Side-chain replacements in an antibody Fv modelled against a YdhG-like protein

The target is a YdhG-like domain-containing protein from Actinomycetes: MPSDTRVEEALDRATGPRREEVTELLDLFEEVAQRPPVVWADRIVGFGQYEYTYDSGREGIAPEIAFASGAKHTLYLVEGFAERWPDLLDRLGPHRTSTACLYLTRLSAVDRDVLREILERSLATVRDGREADR

The starting Fv, numbered sequentially along each chain, is: VH: EVQLQQSGPELVKPGASVKMSCKASGYTFTSFYMHWVKQKPGQGLEWIGYIIISSGDTKYNEKFKGKATLTSDKSSSTAYMELSSLTSEDSAVYYCARGVTWQYWGQGTLVTVSA VL: DIVMTQSPATLSVTPGDRVSLSCRASQSVGSHFHWYRQKSHESPRLLIKYISLRISGIPSRFSGSGSGSDFTLSINSVEPEDVGVYYCQNAYQEPLTFGSGTKLEIK

Here is the predicted structure of the unmutated complex.
């Protein structure tokens, strides 16, 4: 759920060299999503919003893409993104993945054009899935 | 480098229409919104609206509905604004600005409405 | 519409002075609030976004603070190149609105 936490407060959670990277990451996400940042759960900087239905039938809302920065940058992407775009991940640079998260220790260590493409594809997948549900 | 180059000044008569342009370079034109802003001489800034370049969808400040029309041409990377039924109240500098970041602005197009 | 009220309308200062420009919104704009400077015969230039995030290339003497509906732009040692009109912006709710401006000038 969106929170009243200010954007700069969420960004202040970044530690070490990531403190110098969070504004660049914010700018990239803003440009990709073409939406202003909204803070979720007092720490996640989200962009856009969509409604979804759990398997149980309960409804929820989520940002279309998001990140949180602390001891690493955690990027919240479409479920299964790593299986969808393995070629992009191979070219990205150092990272780790989970089902819906991309983890970067340093933004400076990755290819910015590849990262932008991953974000764009993840965002498009969320937006197309929303349209298909109608 | 990102640049927004606007068309030159316009001197027009009341009741006419004018169409001005904002040519974008240095970035992927279709990935961004384009905002338009009015500034009357010696006065502040007034938001007119935006166009989503990728879809052509527009949003207008209610004050400018029926006055301003926003369009774009993806092939020339150019956004347009047309002002109709011009009056002296439309005399202003008009800016384009790239959304959502607002960091890049055109140099402005001066419109002067004079009988 | 969210009305952005800036004060003072004009601020005349001596180089080296610390100054503060005020902007108040008629209702909360959260963090979606920006500051611009416009020099004579130029387009507006974004200085600070989201209350306090300084844009690359903006000198560190500029800082922003505030929350909700009450915001301040500070310049901790004014330089002659800082002359111009400063505008605040509601970027929270459409229609997007700007303040009427504060003119900063050197005595």
């Amino acid at each position: 759920m969106p929170s009243d936490t200010r954007v700069e407060e969420a960004l202040d959670r970044a530690t070490g060299p990531r403190r110098e990277e969070v504004t660049e990451l914010l700018d990239l996400f803003e440009e990709v999503a073409q939406r202003p940042p909204v803070v979720w759960a007092d720490r996640i900087v989200g962009f856009g919003q969509y409604e979804y239905t759990y398997d149980s039938g309960r409804e929820g809302i989520a940002p279309e893409i998001a990140f949180a920065s602390g001891a690493k940058h955690t990027l919240y992407l479409v479920e299964g993104f790593a299986e969808r775009w393995p070629d992009l991940l191979d070219r990205l640079g150092p990272h780790r993945t989970s089902t819906a998260c991309l983890y970067l220790t340093r933004l400076s260590a990755v290819d910015r054009d590849v990262l932008r493409e991953i974000l764009e594809r993840s965002l498009a997948t969320v937006r197309d899935g929303r349209e298909a549900d109608r | 480098e990102v640049q927004l180059q606007q068309s030159g000044p316009e001197l027009v008569k009341p009741g006419a229409s004018v169409k001005m342009s904002c040519k974008a370079s240095g970035y992927t034109f279709t990935s961004f919104y384009m905002h338009w802003v009015k500034q009357k001489p010696g006065q502040g800034l007034e938001w007119i609206g935006y166009i989503i370049i990728s879809s052509g969808d527009t949003k207008y400040n209610e004050k400018f509905k029926g006055k301003a029309t926003l369009t774009s041409d993806k092939s020339s990377s150019t956004a347009y604004m047309e002002l109709s039924s011009l009056t002296s109240e439309d005399s202003a500098v008009y800016y384009c600005a790239r959304g959502v970041t607002w960091q890049y602005w055109g140099q402005g197009t001066l419109v002067t409405v004079s009988a | 519409d969210i009305v952005m009220t800036q004060s003072p309308a004009t601020l005349s200062v001596t180089p080296g002075d610390r100054v503060s420009l005020s902007c108040r919104a008629s209702q909360s704009v959260g963090s979606h609030f920006h500051w611009y400077r416009q020099k004579s015969h130029e387009s507006p230039r974004l200085l600070i976004k989201y209350i306090s995030l300084r844009i690359s290339g903006i000198p560190s003497r500029f800082s922003g603070s505030g929350s909700g509906s009450d915001f301040t732009l500070s310049i901790n040692s004014v330089e002659p190149e800082d002359v111009g009109v400063y505008y605040c912006q509601n970027a929270y709710q459409e229609p997007l609105t700007f303040g009427s401006g504060t003119k900063l000038e050197i005595k």

All structures and binding effects described here are computational predictions, and none has been measured experimentally.

The first mutant combines heavy Y33N with light H32F, I51V and A91S, and it is predicted to bind far worse than the starting design. It has no reliable modelled position on the target. Originally, light H32 rests against target P36 and hydrogen-bonds to the backbone of P37, while the other replaced residues make marginal contact at most. Phenylalanine keeps a ring but cannot form that bond, a plausible though unisolated cause. The starting design remains the current lead.

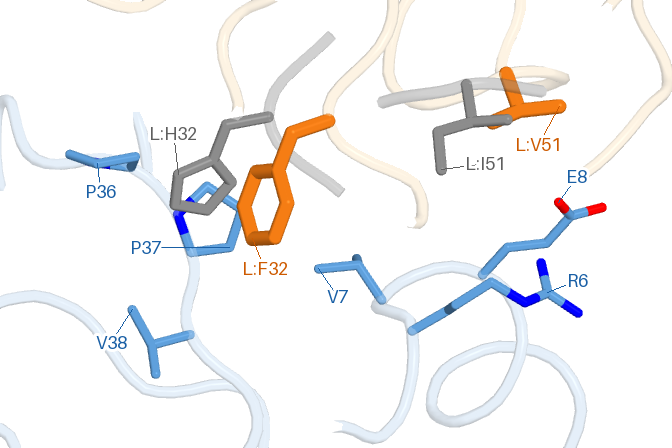
Light H32F and I51V near target R6, E8, P36 and P37, with old side chains in gray, new ones in orange and target residues in blue. The close-ups each come from a single predicted structure, whose polar contacts are dashed; the text counts only contacts that most of the models share.

With heavy Y33V, R98S and G99L, the modelled interaction gets much weaker. The original residues only graze target E31, Q34 and R35, so their contacts do little to explain why the mutant cannot be placed with confidence. Leucine in place of a flexible glycine may distort heavy CDR3.

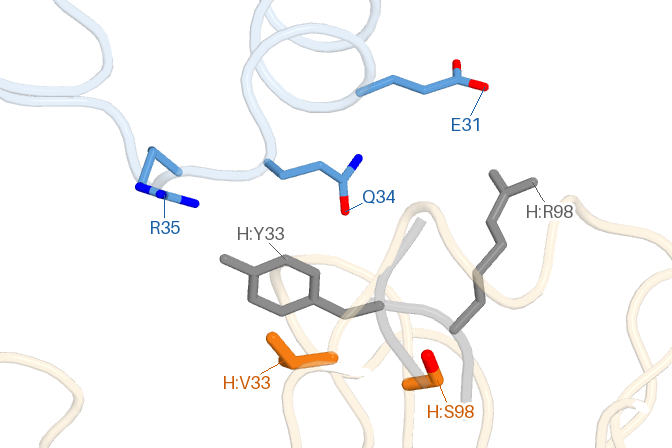
Heavy Y33V and R98S beside target E31, Q34 and R35.

Heavy S31N, Y33N and D57A together come out ahead in the prediction. Heavy N33 makes a backbone hydrogen bond with target Q34, which the tyrosine only brushed. Heavy N31 reaches lightly toward target E31, R116 and E120 as well as Q34, and heavy 57 has no lasting contact in either form. A backbone hydrogen bond from light G66 to target R6 is lost. The new bond at Q34 may help, although the replacements cannot be credited separately. This mutant becomes the current lead.

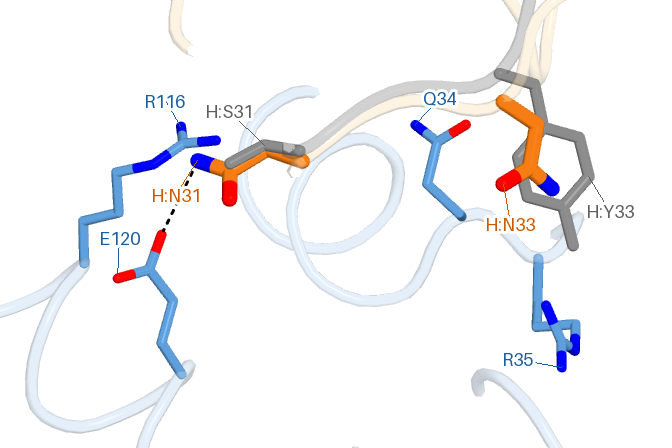
Heavy S31N and Y33N with target Q34, R35, R116 and E120.

Combining heavy N31S with light G30Y, S31Q and Q93E is predicted to destabilize the complex severely, and no dependable arrangement emerges. In the current lead, light S31 skims target T5, R6 and V7, while light G30 and Q93 make no sustained contact. Larger side chains at light 30 and 31 might crowd this stretch of the target, but such faint contacts cannot establish it.

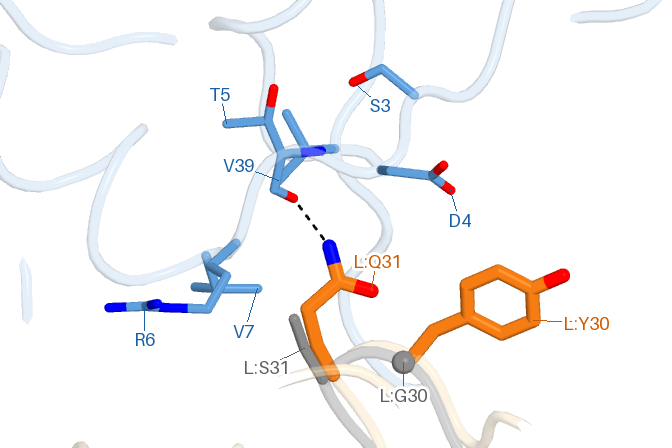
Light S31Q and G30Y beside target residues S3 to V7 and V39.

The mutant carrying heavy N33K and light S31I, S52I and L53M falls far behind in the prediction. Its placement is uncertain, so only the old contacts offer clues. Light S52 hydrogen-bonds to target E8, which isoleucine's side chain cannot do, and light L53 lies against target E8 and L11, where a more flexible methionine may fit less well. The heavy-chain lysine also puts a positive charge near target R35.

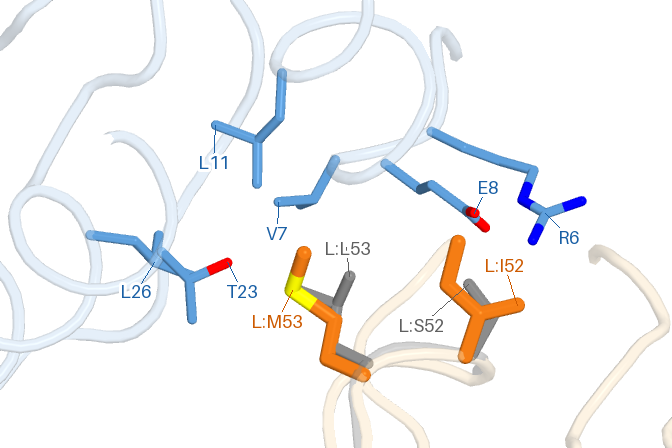
Light L53M and S52I, overlaid on the earlier design's pose, near target R6, E8, L11 and L26.

Light I51D, made alone, is predicted to bind better. The isoleucine only grazes target R6, whereas the aspartate forms a salt bridge with it. The new carboxylate also lies close to the like charge of target E8, but the attraction to arginine apparently outweighs that repulsion. Here the gain belongs to a single replacement, and light D51 enters the current lead.

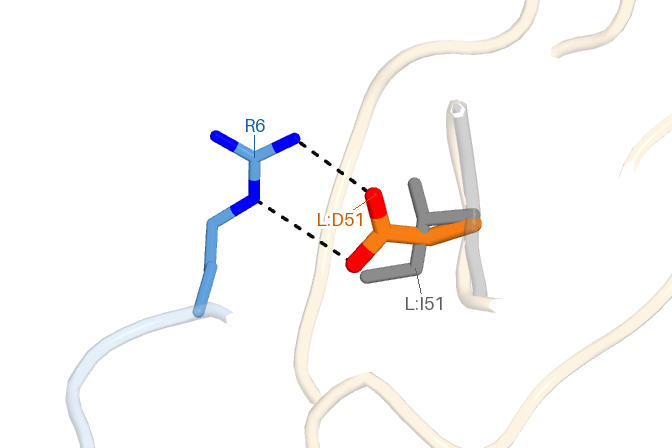
Light I51D next to target R6.

When heavy N31M and T101S accompany light K49Y and D51K, the modelled interaction becomes far weaker, with no well-defined binding position. Light K49, a framework residue, forms salt bridges with target D27 and E30 that a neutral tyrosine cannot keep. Lysine at light 51 would turn the attraction to target R6 into repulsion. These charge changes seem likelier causes than the heavy-chain replacements, which affect only light contacts.

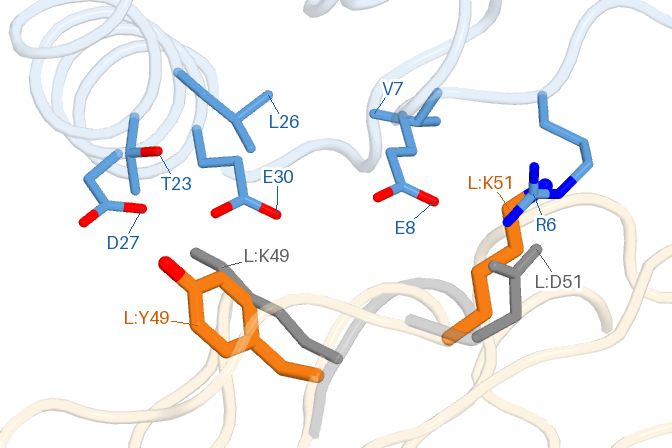
Light K49Y and D51K, superimposed on the earlier design's pose, with target R6, E8, D27 and E30.

Heavy G99V with light K49N, Y50F and L53F is predicted to bind much worse. No credible complex is obtained. In the current lead, light Y50 nestles against target V7, E30, P36 and P37 and hydrogen-bonds to E30. Removing its hydroxyl along with the charge of light K49 would strip E30 of these polar partners. Valine could also disturb the backbone hydrogen bond between heavy G99 and target Q34, and phenylalanine may be too bulky beside target L11.

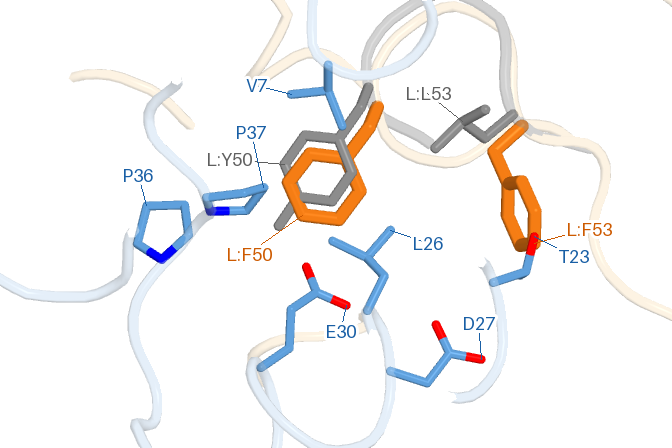
Light Y50F and L53F, placed on the earlier design's pose, near target V7, L26, E30, P36 and P37.

The single replacement light Y92G comes out behind in the prediction. Neither residue holds a steady contact with the target, so the interface does not explain the loss. An indirect effect on the shape of light CDR3 is possible. The current lead keeps its tyrosine.

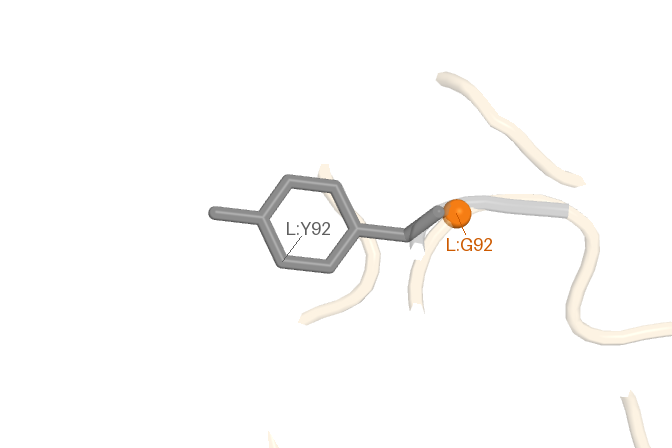
Light Y92G, with no target residue near enough to be drawn.

Heavy N31S, N33Y and A57D, together with light F33L, leave predicted binding about the same. This mutant restores the starting heavy chain while retaining light D51. Heavy Y33 keeps the backbone hydrogen bond to target Q34, leans against that residue and hydrogen-bonds to R35. Heavy S31 loses the faint reach to target R116 and E120, and light S31 settles against target R6. Heavy 57 and light 33 stay out of steady contact. The bond to Q34 thus does not require asparagine at heavy 33, as suits an interaction involving the backbone. The current lead is unchanged.

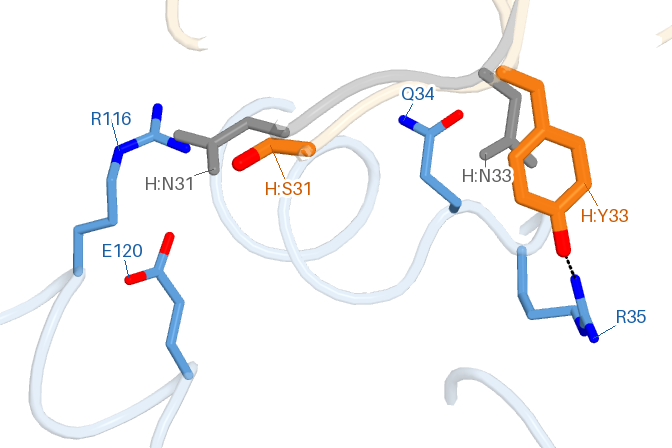
Heavy N33Y and N31S with target Q34, R35, R116 and E120.

A mutant with heavy N31Y and V100I and light Y50G and L53S is predicted to destabilize the complex greatly. It finds no convincing position. Glycine removes the whole light Y50 side chain, and serine gives up the leucine's nonpolar surface against target L11, so much of the light chain's packing probably disappears. Heavy V100 fits against target Q34, R35 and P36, but whether isoleucine would be tolerated there cannot be read from this combination.

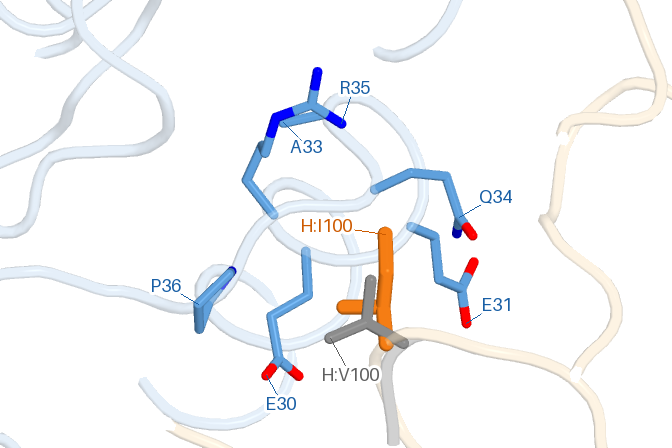
Heavy V100I, overlaid on the earlier design's pose, beside target E30, Q34, R35 and P36.

Heavy F32V joined to light S31A and D51G is predicted to bind far worse, and its orientation on the target is unresolved. Heavy F32 lies against target E31 and Q34, where valine would offer less surface and no side-chain hydrogen bonding. Glycine at light 51 forfeits the salt bridge to target R6, while light S31 has little contact to lose.

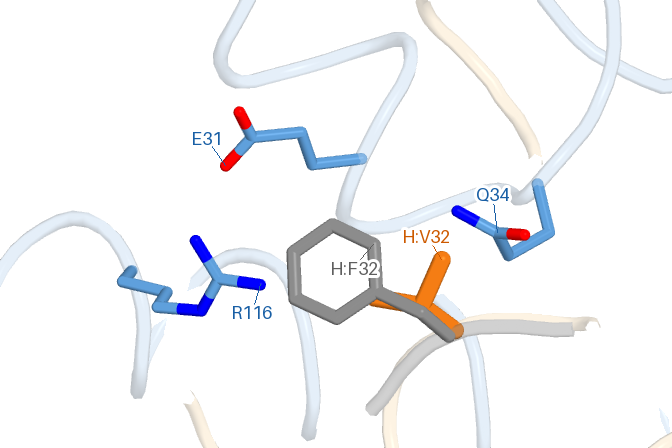
Heavy F32V, superimposed on the earlier design's pose, with target E31, Q34 and R116.

With heavy F32N and W102F and light F33L and Y92G, the modelled interaction gets stronger. Heavy N32 preserves the phenylalanine's close contact with target E31 and Q34 and adds hydrogen bonds to both, as an amide can on this polar surface. Neighbouring heavy N31 gains a backbone hydrogen bond to Q34. The other replaced positions have no persistent target contact before or after, and light Y92G was unfavorable alone. Heavy F32N is therefore the likeliest contributor, though it is not isolated. All four replacements pass into the current lead.

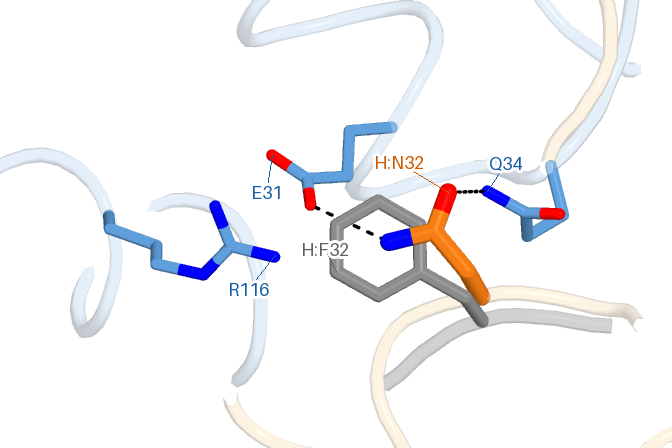
Heavy F32N beside target E31, Q34 and R116.

Heavy N31Y, N32D and N33W with light Y50F come out well behind, by a large margin in the prediction. The mutant cannot be positioned reliably. The three asparagines all hydrogen-bond with target Q34, and large rings at heavy 31 and 33 may disrupt that arrangement. Aspartate at heavy 32 would face the negative charge of target E31, while light F50 lacks the hydroxyl for bonding to E30.

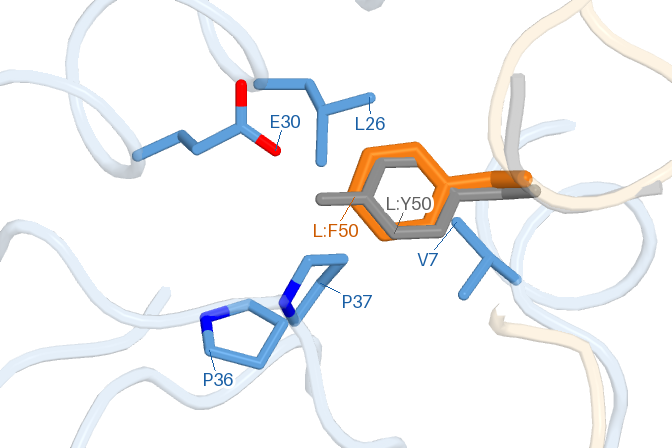
Light Y50F, placed on the earlier design's pose, near target V7, L26, E30, P36 and P37.

Light S31K, H32Y and Y50D are predicted to destabilize the complex sharply, leaving no trustworthy model of it. Aspartate at light 50 trades a well-packed ring for a negative charge beside target E30, and lysine at light 31 brings a positive charge near target R6. Tyrosine at light 32 is longer than histidine and may miss the hydrogen bond to the target P37 backbone.

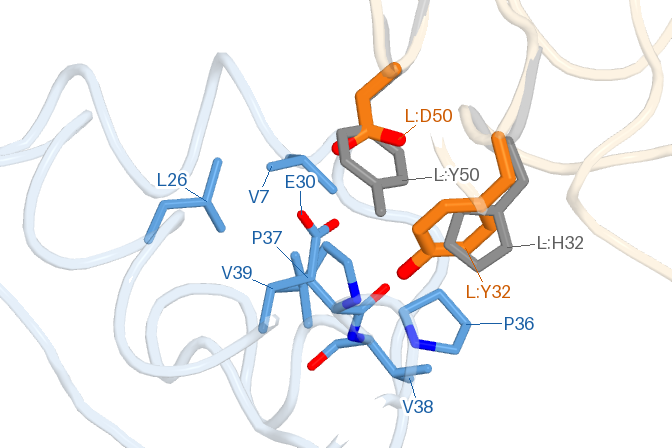
Light Y50D and H32Y, overlaid on the earlier design's pose, with target V7, E30, P36 and P37.

For light S31T, Y50L and D51I, the modelled interaction is much weaker, and the mutant's placement remains in doubt. Leucine is hydrophobic but supplies neither the flat ring against the target prolines nor the hydrogen bond to E30. Isoleucine at light 51 removes the salt bridge to target R6, although earlier leads accommodated it, which points more toward the loss of light Y50. The current lead stands.

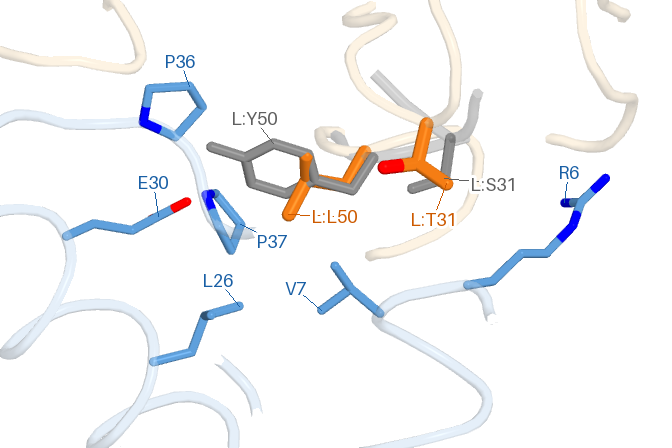
Light Y50L and S31T near target R6, V7, E30, P36 and P37.

The best design overall carries heavy S31N, F32N, Y33N, D57A and W102F and light F33L, I51D and Y92G. It is predicted to bind far better than the starting Fv, with a confidently modelled interface.

Its sequence is: VH: EVQLQQSGPELVKPGASVKMSCKASGYTFTNNNMHWVKQKPGQGLEWIGYIIISSGATKYNEKFKGKATLTSDKSSSTAYMELSSLTSEDSAVYYCARGVTFQYWGQGTLVTVSA VL: DIVMTQSPATLSVTPGDRVSLSCRASQSVGSHLHWYRQKSHESPRLLIKYDSLRISGIPSRFSGSGSGSDFTLSINSVEPEDVGVYYCQNAGQEPLTFGSGTKLEIK

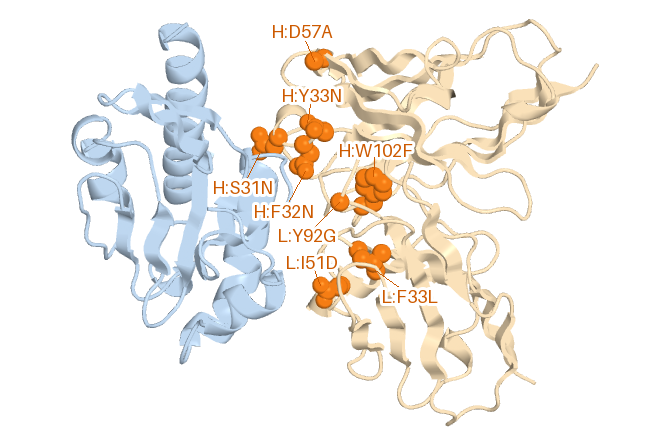
The whole final complex, with the target in pale blue, the Fv in pale orange and side chains that differ from the start as orange spheres.

Against this target, the predictions favor complementary charges on the light chain: aspartate at light 51 for target R6, the only gain traced to a single replacement, and lysine at light 49 for target D27 and E30. Between them, light 50 appears to need tyrosine, with its ring against target V7, P36 and P37 and its hydroxyl toward E30. Light H32 adds a compact polar ring at the same prolines, light S52 a hydroxyl for target R6 and E8, and light L53 a nonpolar surface for target L11. On the heavy chain, the predictions favor a small neutral amide at 32 for target E31 and Q34, backbone hydrogen bonding to Q34 from 31 and 33, and retention of V100 against target E30 and Q34 to P36. Heavy 33 can accommodate either asparagine or tyrosine.

The predictions argue against positive charge facing target R6, negative charge facing E30 or E31, and replacing light H32, K49, Y50 or L53. These cautions rest on mutants with several replacements and uncertain structures, so they identify contacts worth preserving without showing that each is indispensable.